# Fitting an antibody to a greasy patch among charges

An exposed phenylalanine and a few leucines offer a binder something to bury. On this largely helical site, however, they lie among aspartates, asparagines and lysines, which give up their water reluctantly. An antibody has to cover the greasy surface while finding partners for the polar groups around it.

The target is Group-specific protein from Chlamydiota, possibly a single domain of it: MKFYIATSLLRAKDHNIVRDALIDLGHTLTYDWTTHGNVKCTTTENLRKVSNKELNGIKGADILIVLIPGGFGTHVELGAALAANKKIILFSQDEKYFLPSKDTCAFYHDPSCLHIVSSLDNLSEIFDALNATEKEKPFSNI

The starting binder is an antibody Fv, with heavy and light variable domains: VH: QVQLVQSGAEVKKPGASVKVSCKASGYTFTKNFIHWVRQAPGQGLEWMGYILPKYGVTKYNEKFRGKATMTSDTSASTAYMELSSLRSDDTAVYYCARQPGLDQALDYWGQGTTVTVSS VL: DIVMTQSPSTLSASVGDRVTITCKASQDISRWLAWYQQKPGKAPKLLISDASNLQSGVPSRFSGSGSGTEFTLTISSLQPDDFATYFCQQIWSTTPTFGQGTKLEIK

Predicted starting complex, target first:
């Protein structure tokens, strides 16, 4: 299955934990944004190239995995995936992001978003979500 | 050849703990799931949980959460299952078995480890 | 949890008989079912994956069929080596539960 991981630039290590596990299970990452480094203070041309590659990675994915908290670009990527009718996993170590409060976002609550509150030390719930998606299982059974 | 070799039989008293080992060979230990399966005397097979050694990922049957603890030593290609606070109804044969991926069955099994809990 | 129910619990048969064992799932599991054979004092052995895919080295007299909620294991001509206990297992979920088993005994 093809996947894309969205999170903040400061969370590249967390991105890589999830990336490596899913590749070892035989899944394919559509684009690895951690390979281009921080381009924010470079050139407009570099920003455009990165933007295009990230959006194409999302369009090519079967599932988007969003590690929350994320950054500004993370929420743009979430919006793009929602508009493209992608299956979405929202993962956080803190449930507050998925409760009505100042810490949530309305887009986290779209029906296409599966909420996972867990630790990156145990990826079993992400594995459950991917298993359900491959076997055409509704997220509600996770 | 894929092989799973388990530790020998154990006799324990109620309240003790036991740690069963499962040594793997003939495949990439770290990237394959190891499941633990219980079989009480004269009974069927009961799934206990799994571990994926490379990432330390575990999942437990809720019945055994707090009773069973699954770990691994990747340098020794060995999975472990520890049972705590043993009771007489923990008397069973405990199997380890390999799952190559989440969409696959348990293709290779250890020989089983008999744990007997008696007062 | 997905409950797997086998029938019958015990089956008596003679060498040469055609034997059918049924496994029912509490929900639709598509084709994601495995069958195992266990002889006394031995570990289970995988016979069939994906409801109907015979494992390498398993005799062709064994076959599996079904999808959704009802599955069968068939032995076309029973041999002396086939007297054992048979288990189904759903592999639809990441909590792959077993049926209670069917003991196949000599008549």
């Amino acid at each position: 299955m093809k996947f894309y991981i969205a999170t903040s630039l400061l969370r590249a290590k967390d991105h890589n934990i999830v990336r490596d596990a899913l590749i070892d299970l035989g899944h394919t990452l559509t684009y690895d944004w951690t390979t281009h480094g921080n381009v924010k203070c470079t050139t407009t041309e570099n920003l455009r190239k990165v933007s295009n590659k990230e959006l194409n990675g999302i369009k090519g994915a079967d599932i988007l995995i969003v590690l929350i908290p994320g950054g500004f670009g993370t929420h743009v990527e979430l919006g793009a995936a929602l508009a493209a009718n992608k299956k979405i996993i929202l993962f956080s170590q803190d449930e507050k992001y998925f409760l009505p409060s100042k810490d949530t976002c309305a887009f986290y609550h779209d029906p296409s978003c599966l909420h996972i509150v867990s630790s990156l030390d145990n990826l079993s719930e992400i594995f459950d979500a991917l298993n359900a998606t491959e076997k055409e299982k509704p997220f509600s059974n996770i | 050849q894929v092989q799973l070799v388990q530790s020998g039989a154990e006799v324990k008293k109620p309240g003790a703990s036991v740690k069963v080992s499962c040594k793997a060979s003939g495949y990439t230990f770290t990237k394959n799931f190891i499941h633990w399966v219980r079989q009480a005397p004269g009974q069927g097979l009961e799934w206990m949980g799994y571990i994926l050694p490379k990432y330390g990922v575990t999942k437990y049957n809720e019945k055994f959460r707090g009773k069973a603890t699954m770990t691994s030593d990747t340098s020794a290609s060995t999975a472990y299952m520890e049972l705590s606070s043993l009771r007489s109804d923990d008397t069973a044969v405990y199997y380890c078995a390999r799952q190559p991926g989440l969409d696959q069955a348990l293709d290779y099994w250890g020989q089983g480890t008999t744990v007997t809990v008696s007062s | 949890d997905i409950v797997m129910t086998q029938s019958p619990s015990t089956l008596s048969a003679s060498v040469g008989d055609r034997v059918t064992i049924t496994c029912k799932a509490s929900q639709d599991i598509s084709r994601w079912l495995a069958w195992y054979q266990q002889k006394p004092g031995k570990a289970p052995k995988l016979l069939i994956s994906d409801a109907s895919n015979l494992q390498s080295g398993v005799p062709s007299r064994f076959s599996g069929s079904g999808s959704g909620t009802e599955f069968t294991l068939t032995i076309s001509s029973l041999q002396p080596d086939d007297f054992a206990t048979y288990f189904c297992q759903q592999i639809w979920s990441t909590t792959p539960t077993f049926g209670q088993g069917t003991k196949l005994e000599i008549k």

Binder residues are labelled heavy or light, and numbering runs sequentially along each chain rather than following an antibody scheme. Every structure and outcome here comes from computational prediction and scoring of the interface, not from measurement.

In the starting model, heavy Phe33, Leu52, Val57 and Leu102 gather around target Phe127. Heavy-chain lysines pair with target Asp24 and Asp128, while the light chain meets target Asn131 and Lys135. Each round changes the running best, initially this design.

## Round 1: heavy Asp103Lys

Heavy Asp103Lys reverses a charge in CDR-H3, and computed binding goes down sharply. The aspartate only grazes target Lys135, and the variant has no reliable pose to inspect. Repulsion between the lysines may matter in this version of the loop, but so faint a contact hardly explains the size of the loss. The change is dropped.

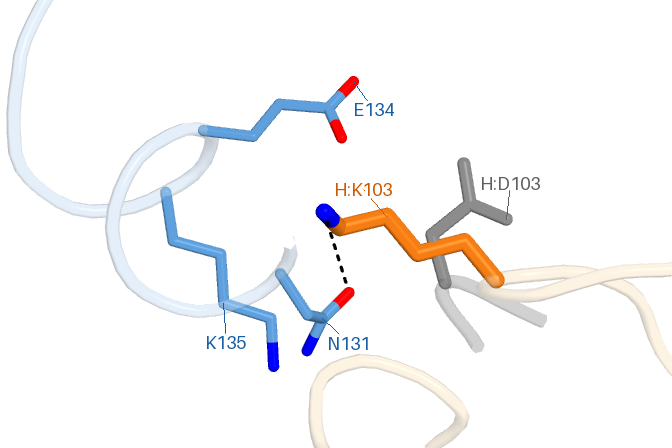
Heavy Asp103Lys near target Asn131, Glu134 and Lys135, with the old side chain in gray, the new one in orange and target residues in blue. The close-ups each come from a single predicted structure, whose polar contacts are dashed; the text counts only contacts that most of the models share.

## Round 2: heavy Phe33Tyr

With heavy Phe33Tyr in CDR-H1, computed binding goes far down. The phenylalanine rests against target Leu25 and Phe127, whereas the tyrosine variant cannot be placed with confidence. Tyrosine adds only a hydroxyl, so a plausible cause is the burial of a polar group in a greasy spot with no partner for it. Phenylalanine stays.

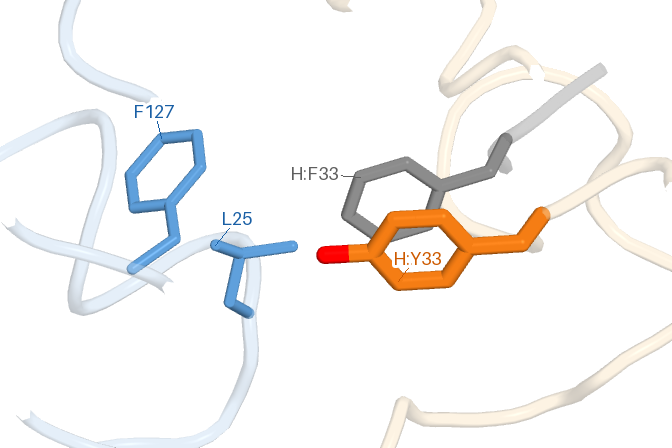
Heavy Phe33Tyr beside target Leu25 and Phe127.

## Round 3: heavy Lys31Thr

Heavy Lys31Thr, also in CDR-H1, leaves computed binding about level. Threonine still touches target Asp24 but cannot form the lysine's salt bridge. Elsewhere, the backbone of light Trp92 gains a hydrogen bond to target Lys137, and that of heavy Leu102 loses its bond to target Lys135.

The bridge seems dispensable, perhaps because heavy Lys54 and Tyr55 also engage target Asp24. With no net gain, the starting design remains the running best.

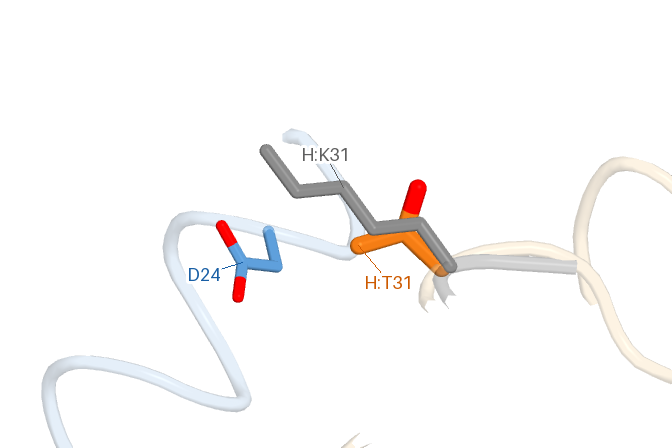
Heavy Lys31Thr next to target Asp24.

## Round 4: heavy Tyr50Phe, light Gln27Ser and light Trp92Asn

Together, heavy Tyr50Phe, light Gln27Ser and light Trp92Asn send computed binding steeply down, and none is kept. Beforehand, heavy Tyr50 only brushes target Ser124 and Phe127, as light Gln27 does target Lys137. Light Trp92 in CDR-L3 does more: its backbone hydrogen-bonds to target Asn131 and Lys135, and it lies against target Lys135 and Lys137.

A broad ring can cover a lysine's hydrocarbon stem in a way asparagine cannot. That makes the lost ring a suspect, though no dependable pose emerges and the changes are not separated.

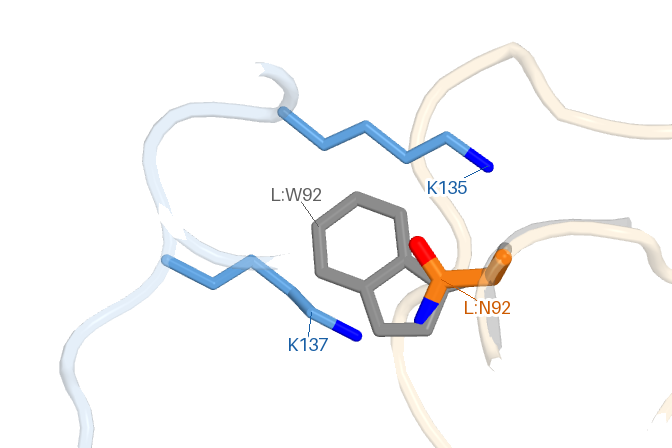
Light Trp92Asn with target Lys135 and Lys137.

## Round 5: heavy Phe33Leu, heavy Asp103Asn and light Thr94Ser

This round combines heavy Phe33Leu, heavy Asp103Asn and light Thr94Ser, and computed binding goes down by a wide margin. The changes remove a ring from target Leu25 and Phe127, a negative charge near target Lys135, and a methyl group from a residue touching target Asp128 and Asn131. Serine could in principle keep the threonine's hydrogen bond to target Asp128, but the pose is too uncertain to tell. Conservative swaps can be costly as a set, and these are discarded.

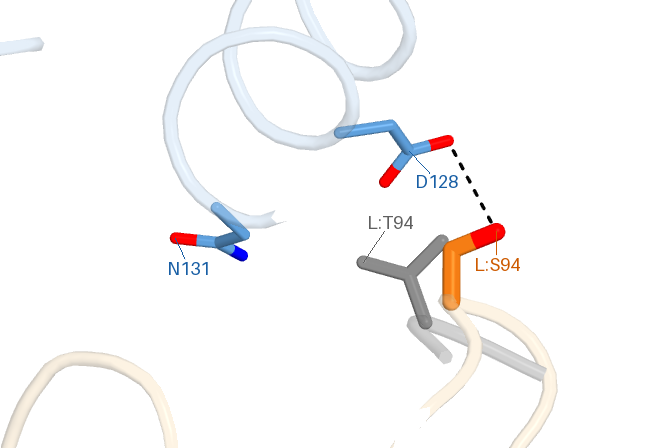
Light Thr94Ser beside target Asp128 and Asn131.

## Round 6: heavy Val57Glu, light Trp92Phe and light Thr94Ser

After heavy Val57Glu, light Trp92Phe and light Thr94Ser, computed binding goes far down, so the running best stands. Heavy Val57 in CDR-H2 nestles against target Leu123, Ser124 and Phe127. Glutamate would bring a negative charge onto a mostly nonpolar patch with acidic neighbors, which is probably expensive. The smaller light-chain side chains near target Lys135 and Asp128 may contribute too, and there is no trustworthy pose to help apportion the loss.

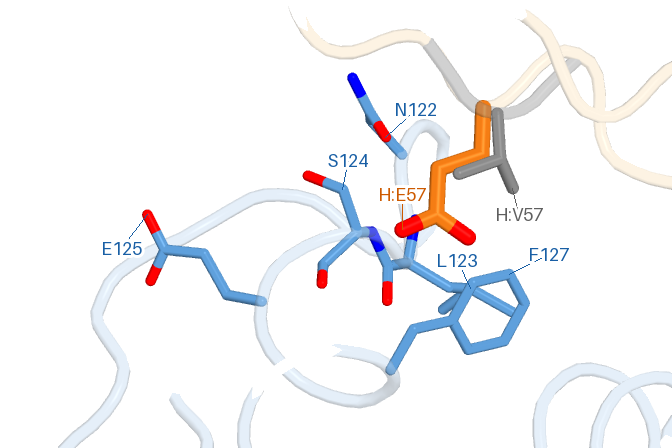
Heavy Val57Glu laid onto the earlier design's pose, near target Leu123, Ser124, Glu125 and Phe127.

## Round 7: heavy Tyr55Gln

On its own, heavy Tyr55Gln takes computed binding a long way down. This CDR-H2 tyrosine lies across target Asp20, Ala21 and Asp24, hydrogen-bonding to the Asp20 backbone and to Asp24. Glutamine can form hydrogen bonds too, yet its variant finds no convincing placement. The helix seems to favor a rigid, flat ring with a polar tip, and tyrosine is retained.

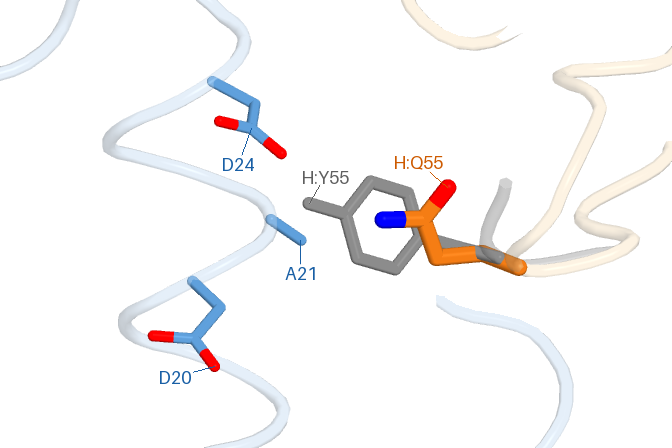
Heavy Tyr55Gln overlaid on the earlier design's pose, with target Asp20, Ala21 and Asp24.

## Round 8: heavy Leu102Phe

With heavy Leu102Phe in CDR-H3, computed binding goes up. Like leucine, phenylalanine presses against target Phe127 while its backbone hydrogen-bonds to target Lys135. Since the partners are the same, the gain probably reflects a better fit, with a larger aromatic surface meeting the target's ring. Light Thr94 loses its packing against target Asp128, but the variant still becomes the running best.

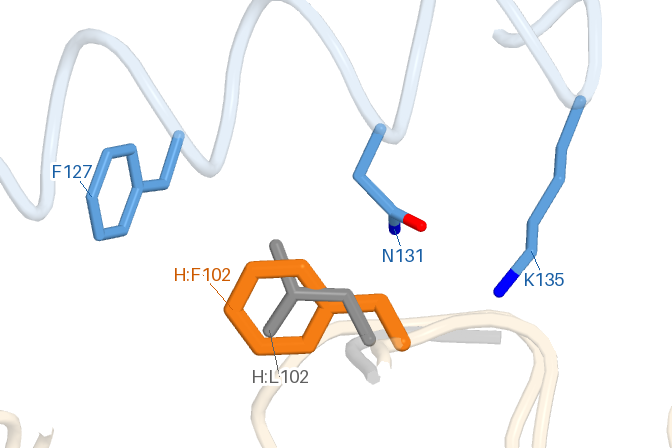
Heavy Leu102Phe among target Phe127, Asn131 and Lys135.

## Round 9: heavy Asp103Lys

Heavy Asp103Lys returns, now beside heavy Phe102, and computed binding holds roughly steady. The pose shifts. Where aspartate skimmed target Lys135, lysine hydrogen-bonds to the backbones of target Asn131 and Glu134 and to the Asn131 side chain, and touches target Pro138. Light Trp32 adds a hydrogen bond to the target Lys135 backbone and contact with target Glu136, while heavy Lys59 settles against target Asp128.

In exchange, heavy Phe33 leaves target Phe127, and heavy Phe102 and light Ile91 lose their backbone bonds to target Lys135. Gains and losses appear to cancel, so aspartate stays. The contrast with round 1 shows how strongly a change can depend on its neighbor.

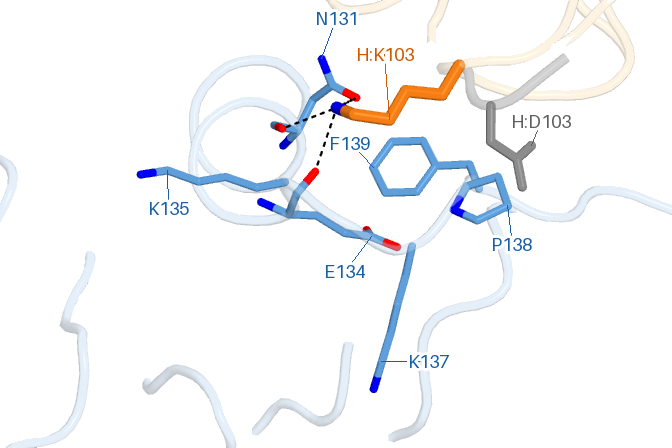
Heavy Asp103Lys with target Asn131, Glu134, Lys135 and Pro138.

## Round 10: heavy Gln99Arg, heavy Gly101Asn and light Trp92Tyr

When heavy Gln99Arg, heavy Gly101Asn and light Trp92Tyr arrive together, computed binding goes up. Neither heavy position had a stable contact before. Now heavy Asn101 just reaches target Leu25, and heavy Arg99 sits near target Lys135, a like-charge pairing that would normally be unfavorable. Light Tyr92 keeps the backbone bonds to target Asn131 and Lys135 and still covers Lys135, though no longer Lys137.

The benefit may be indirect. Heavy Asp103 now forms a salt bridge with target Lys135, heavy Lys59 touches target Ser124, and light Thr94 regains its packing against target Asp128. No single change can take the credit, and all three enter the running best.

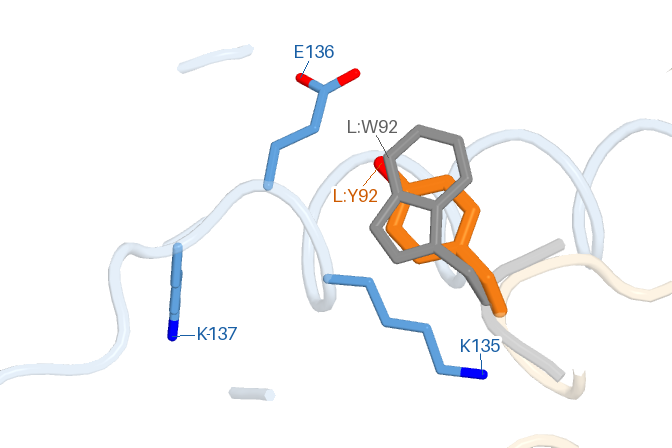
Light Trp92Tyr alongside target Lys135, Glu136 and Lys137.

## Round 11: heavy Tyr50Ala, Tyr55Arg and Asp103Leu

Heavy Tyr50Ala, Tyr55Arg and Asp103Leu drive computed binding sharply down and are set aside. Leucine cannot keep the salt bridge to target Lys135, although it removes a negative charge near target Glu134. Alanine strips away a ring at the edge of target Phe127, and arginine replaces the one lying over target Asp20, Ala21 and Asp24. With the pose unresolved, any of these losses could be responsible.

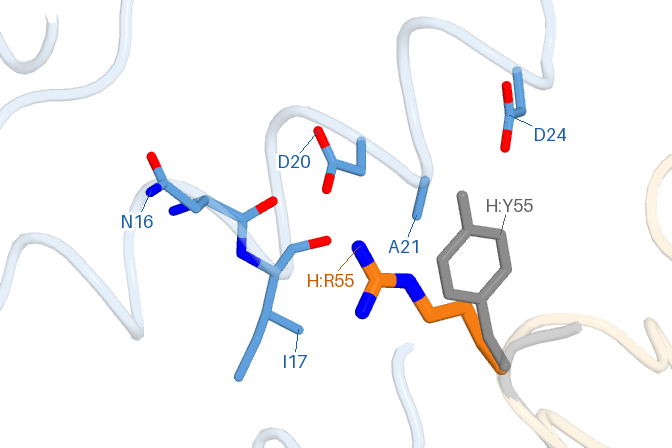
Heavy Tyr55Arg placed on the earlier design's pose, near target Asp20, Ala21 and Asp24.

## Round 12: heavy Lys31Asn, heavy Lys59Ile and light Thr94Asn

With heavy Lys31Asn, heavy Lys59Ile and light Thr94Asn, computed binding goes down heavily. The variant, which has no reliable pose, lacks the lysines that bridged to target Asp24 and Asp128. Round 3 suggests that the first bridge can be spared. Suspicion therefore falls around target Asp128, which loses its charged partner just as the threonine that hydrogen-bonds to it is replaced. The running best is unchanged.

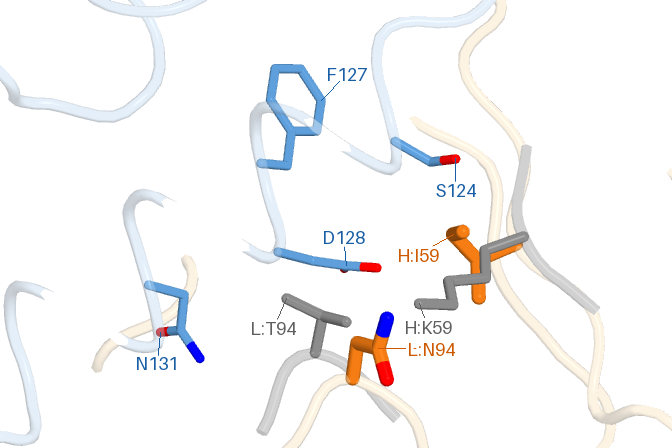
Light Thr94Asn and heavy Lys59Ile laid onto the earlier design's pose, with target Ser124, Phe127, Asp128 and Asn131.

## Round 13: heavy Tyr50Arg, Thr58Asn and Asn101Met

Combining heavy Tyr50Arg, Thr58Asn and Asn101Met brings computed binding far down. Heavy Thr58 hydrogen-bonds to target Asn122 through backbone and side chain, a geometry asparagine may not reproduce. The other positions make only glancing contact, although arginine at heavy 50 could push a charge toward target Phe127. No credible pose is available to test either idea, and nothing carries forward.

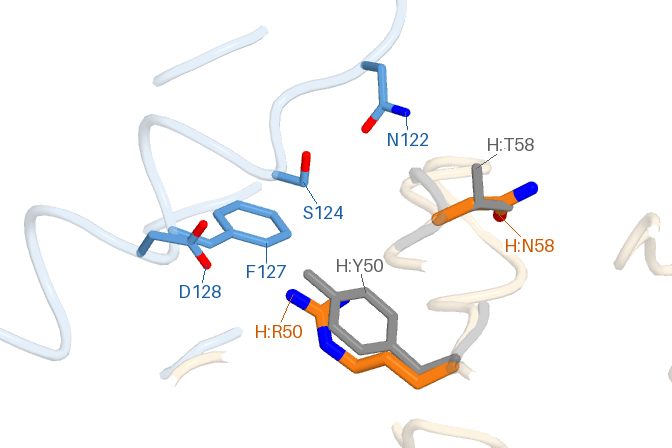
Heavy Thr58Asn and Tyr50Arg overlaid on the earlier design's pose, with target Asn122, Ser124, Phe127 and Asp128.

## Round 14: heavy Phe33Ile, Tyr55Arg and Arg99Ile

Under heavy Phe33Ile, Tyr55Arg and Arg99Ile, computed binding goes steeply down. Removing the positive charge near target Lys135 might sound helpful, as might offering arginine to target Asp20 and Asp24. But the variant gives up the tyrosine over those aspartates and the phenylalanine against target Leu25 and Phe127, and it cannot be placed reliably. Lost aromatic packing is a reasonable guess at the cause, and the changes are rejected.

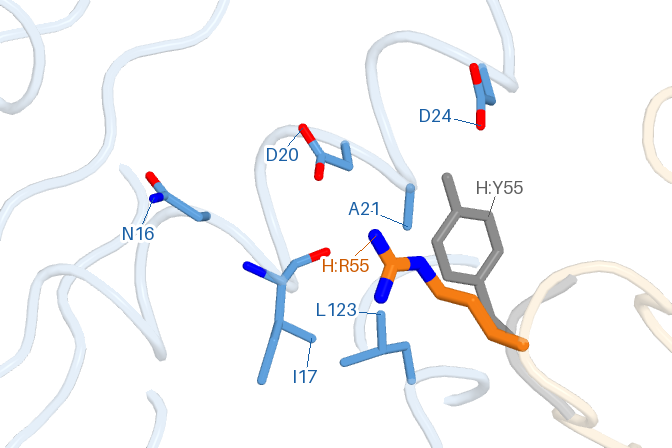
Heavy Tyr55Arg set on the earlier design's pose, with target Asp20, Ala21, Asp24 and Leu123.

## The final design

The overall best is the round 10 design, carrying heavy Gln99Arg, Gly101Asn and Leu102Phe with light Trp92Tyr: VH: QVQLVQSGAEVKKPGASVKVSCKASGYTFTKNFIHWVRQAPGQGLEWMGYILPKYGVTKYNEKFRGKATMTSDTSASTAYMELSSLRSDDTAVYYCARRPNFDQALDYWGQGTTVTVSS VL: DIVMTQSPSTLSASVGDRVTITCKASQDISRWLAWYQQKPGKAPKLLISDASNLQSGVPSRFSGSGSGTEFTLTISSLQPDDFATYFCQQIYSTTPTFGQGTKLEIK

Its computed binding is far above that of the start, and its interface is confidently predicted. In this model, light Ser30 and Arg31 also rest against target Phe139.

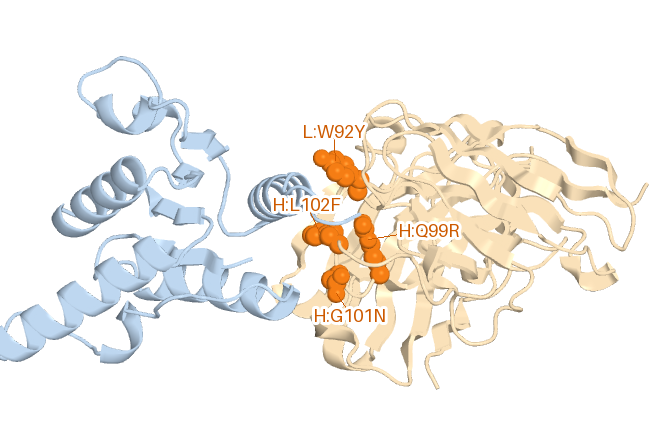
The whole final complex, with the target in pale blue, the binder in pale orange and side chains that differ from the start as orange spheres.

## What this target wants

The predictions favor a nonpolar cluster around target Phe127, built from heavy Phe33, Leu52, Val57 and Phe102. Single changes support phenylalanine over tyrosine at heavy 33 and over leucine at heavy 102. They also support tyrosine at heavy 55, where it combines packing with hydrogen bonds at target Asp20 and Asp24.

Around that core, the favored models pair heavy Lys54 with target Asp24, heavy Thr58 with target Asn122, and heavy Lys59 and light Thr94 with target Asp128. Target Lys135 is held by backbone hydrogen bonds, aromatic residues at light 32 and 92, and heavy Asp103. These preferences are less certain, resting mostly on contacts and grouped changes. Heavy 31 tolerates threonine, while heavy 103 accepts lysine beside heavy Phe102 but not beside Leu102.

The predictions argue against adding hydroxyls or charges to the greasy center, trading the contacting rings for nonaromatic side chains, and stripping target Asp128 of its partners.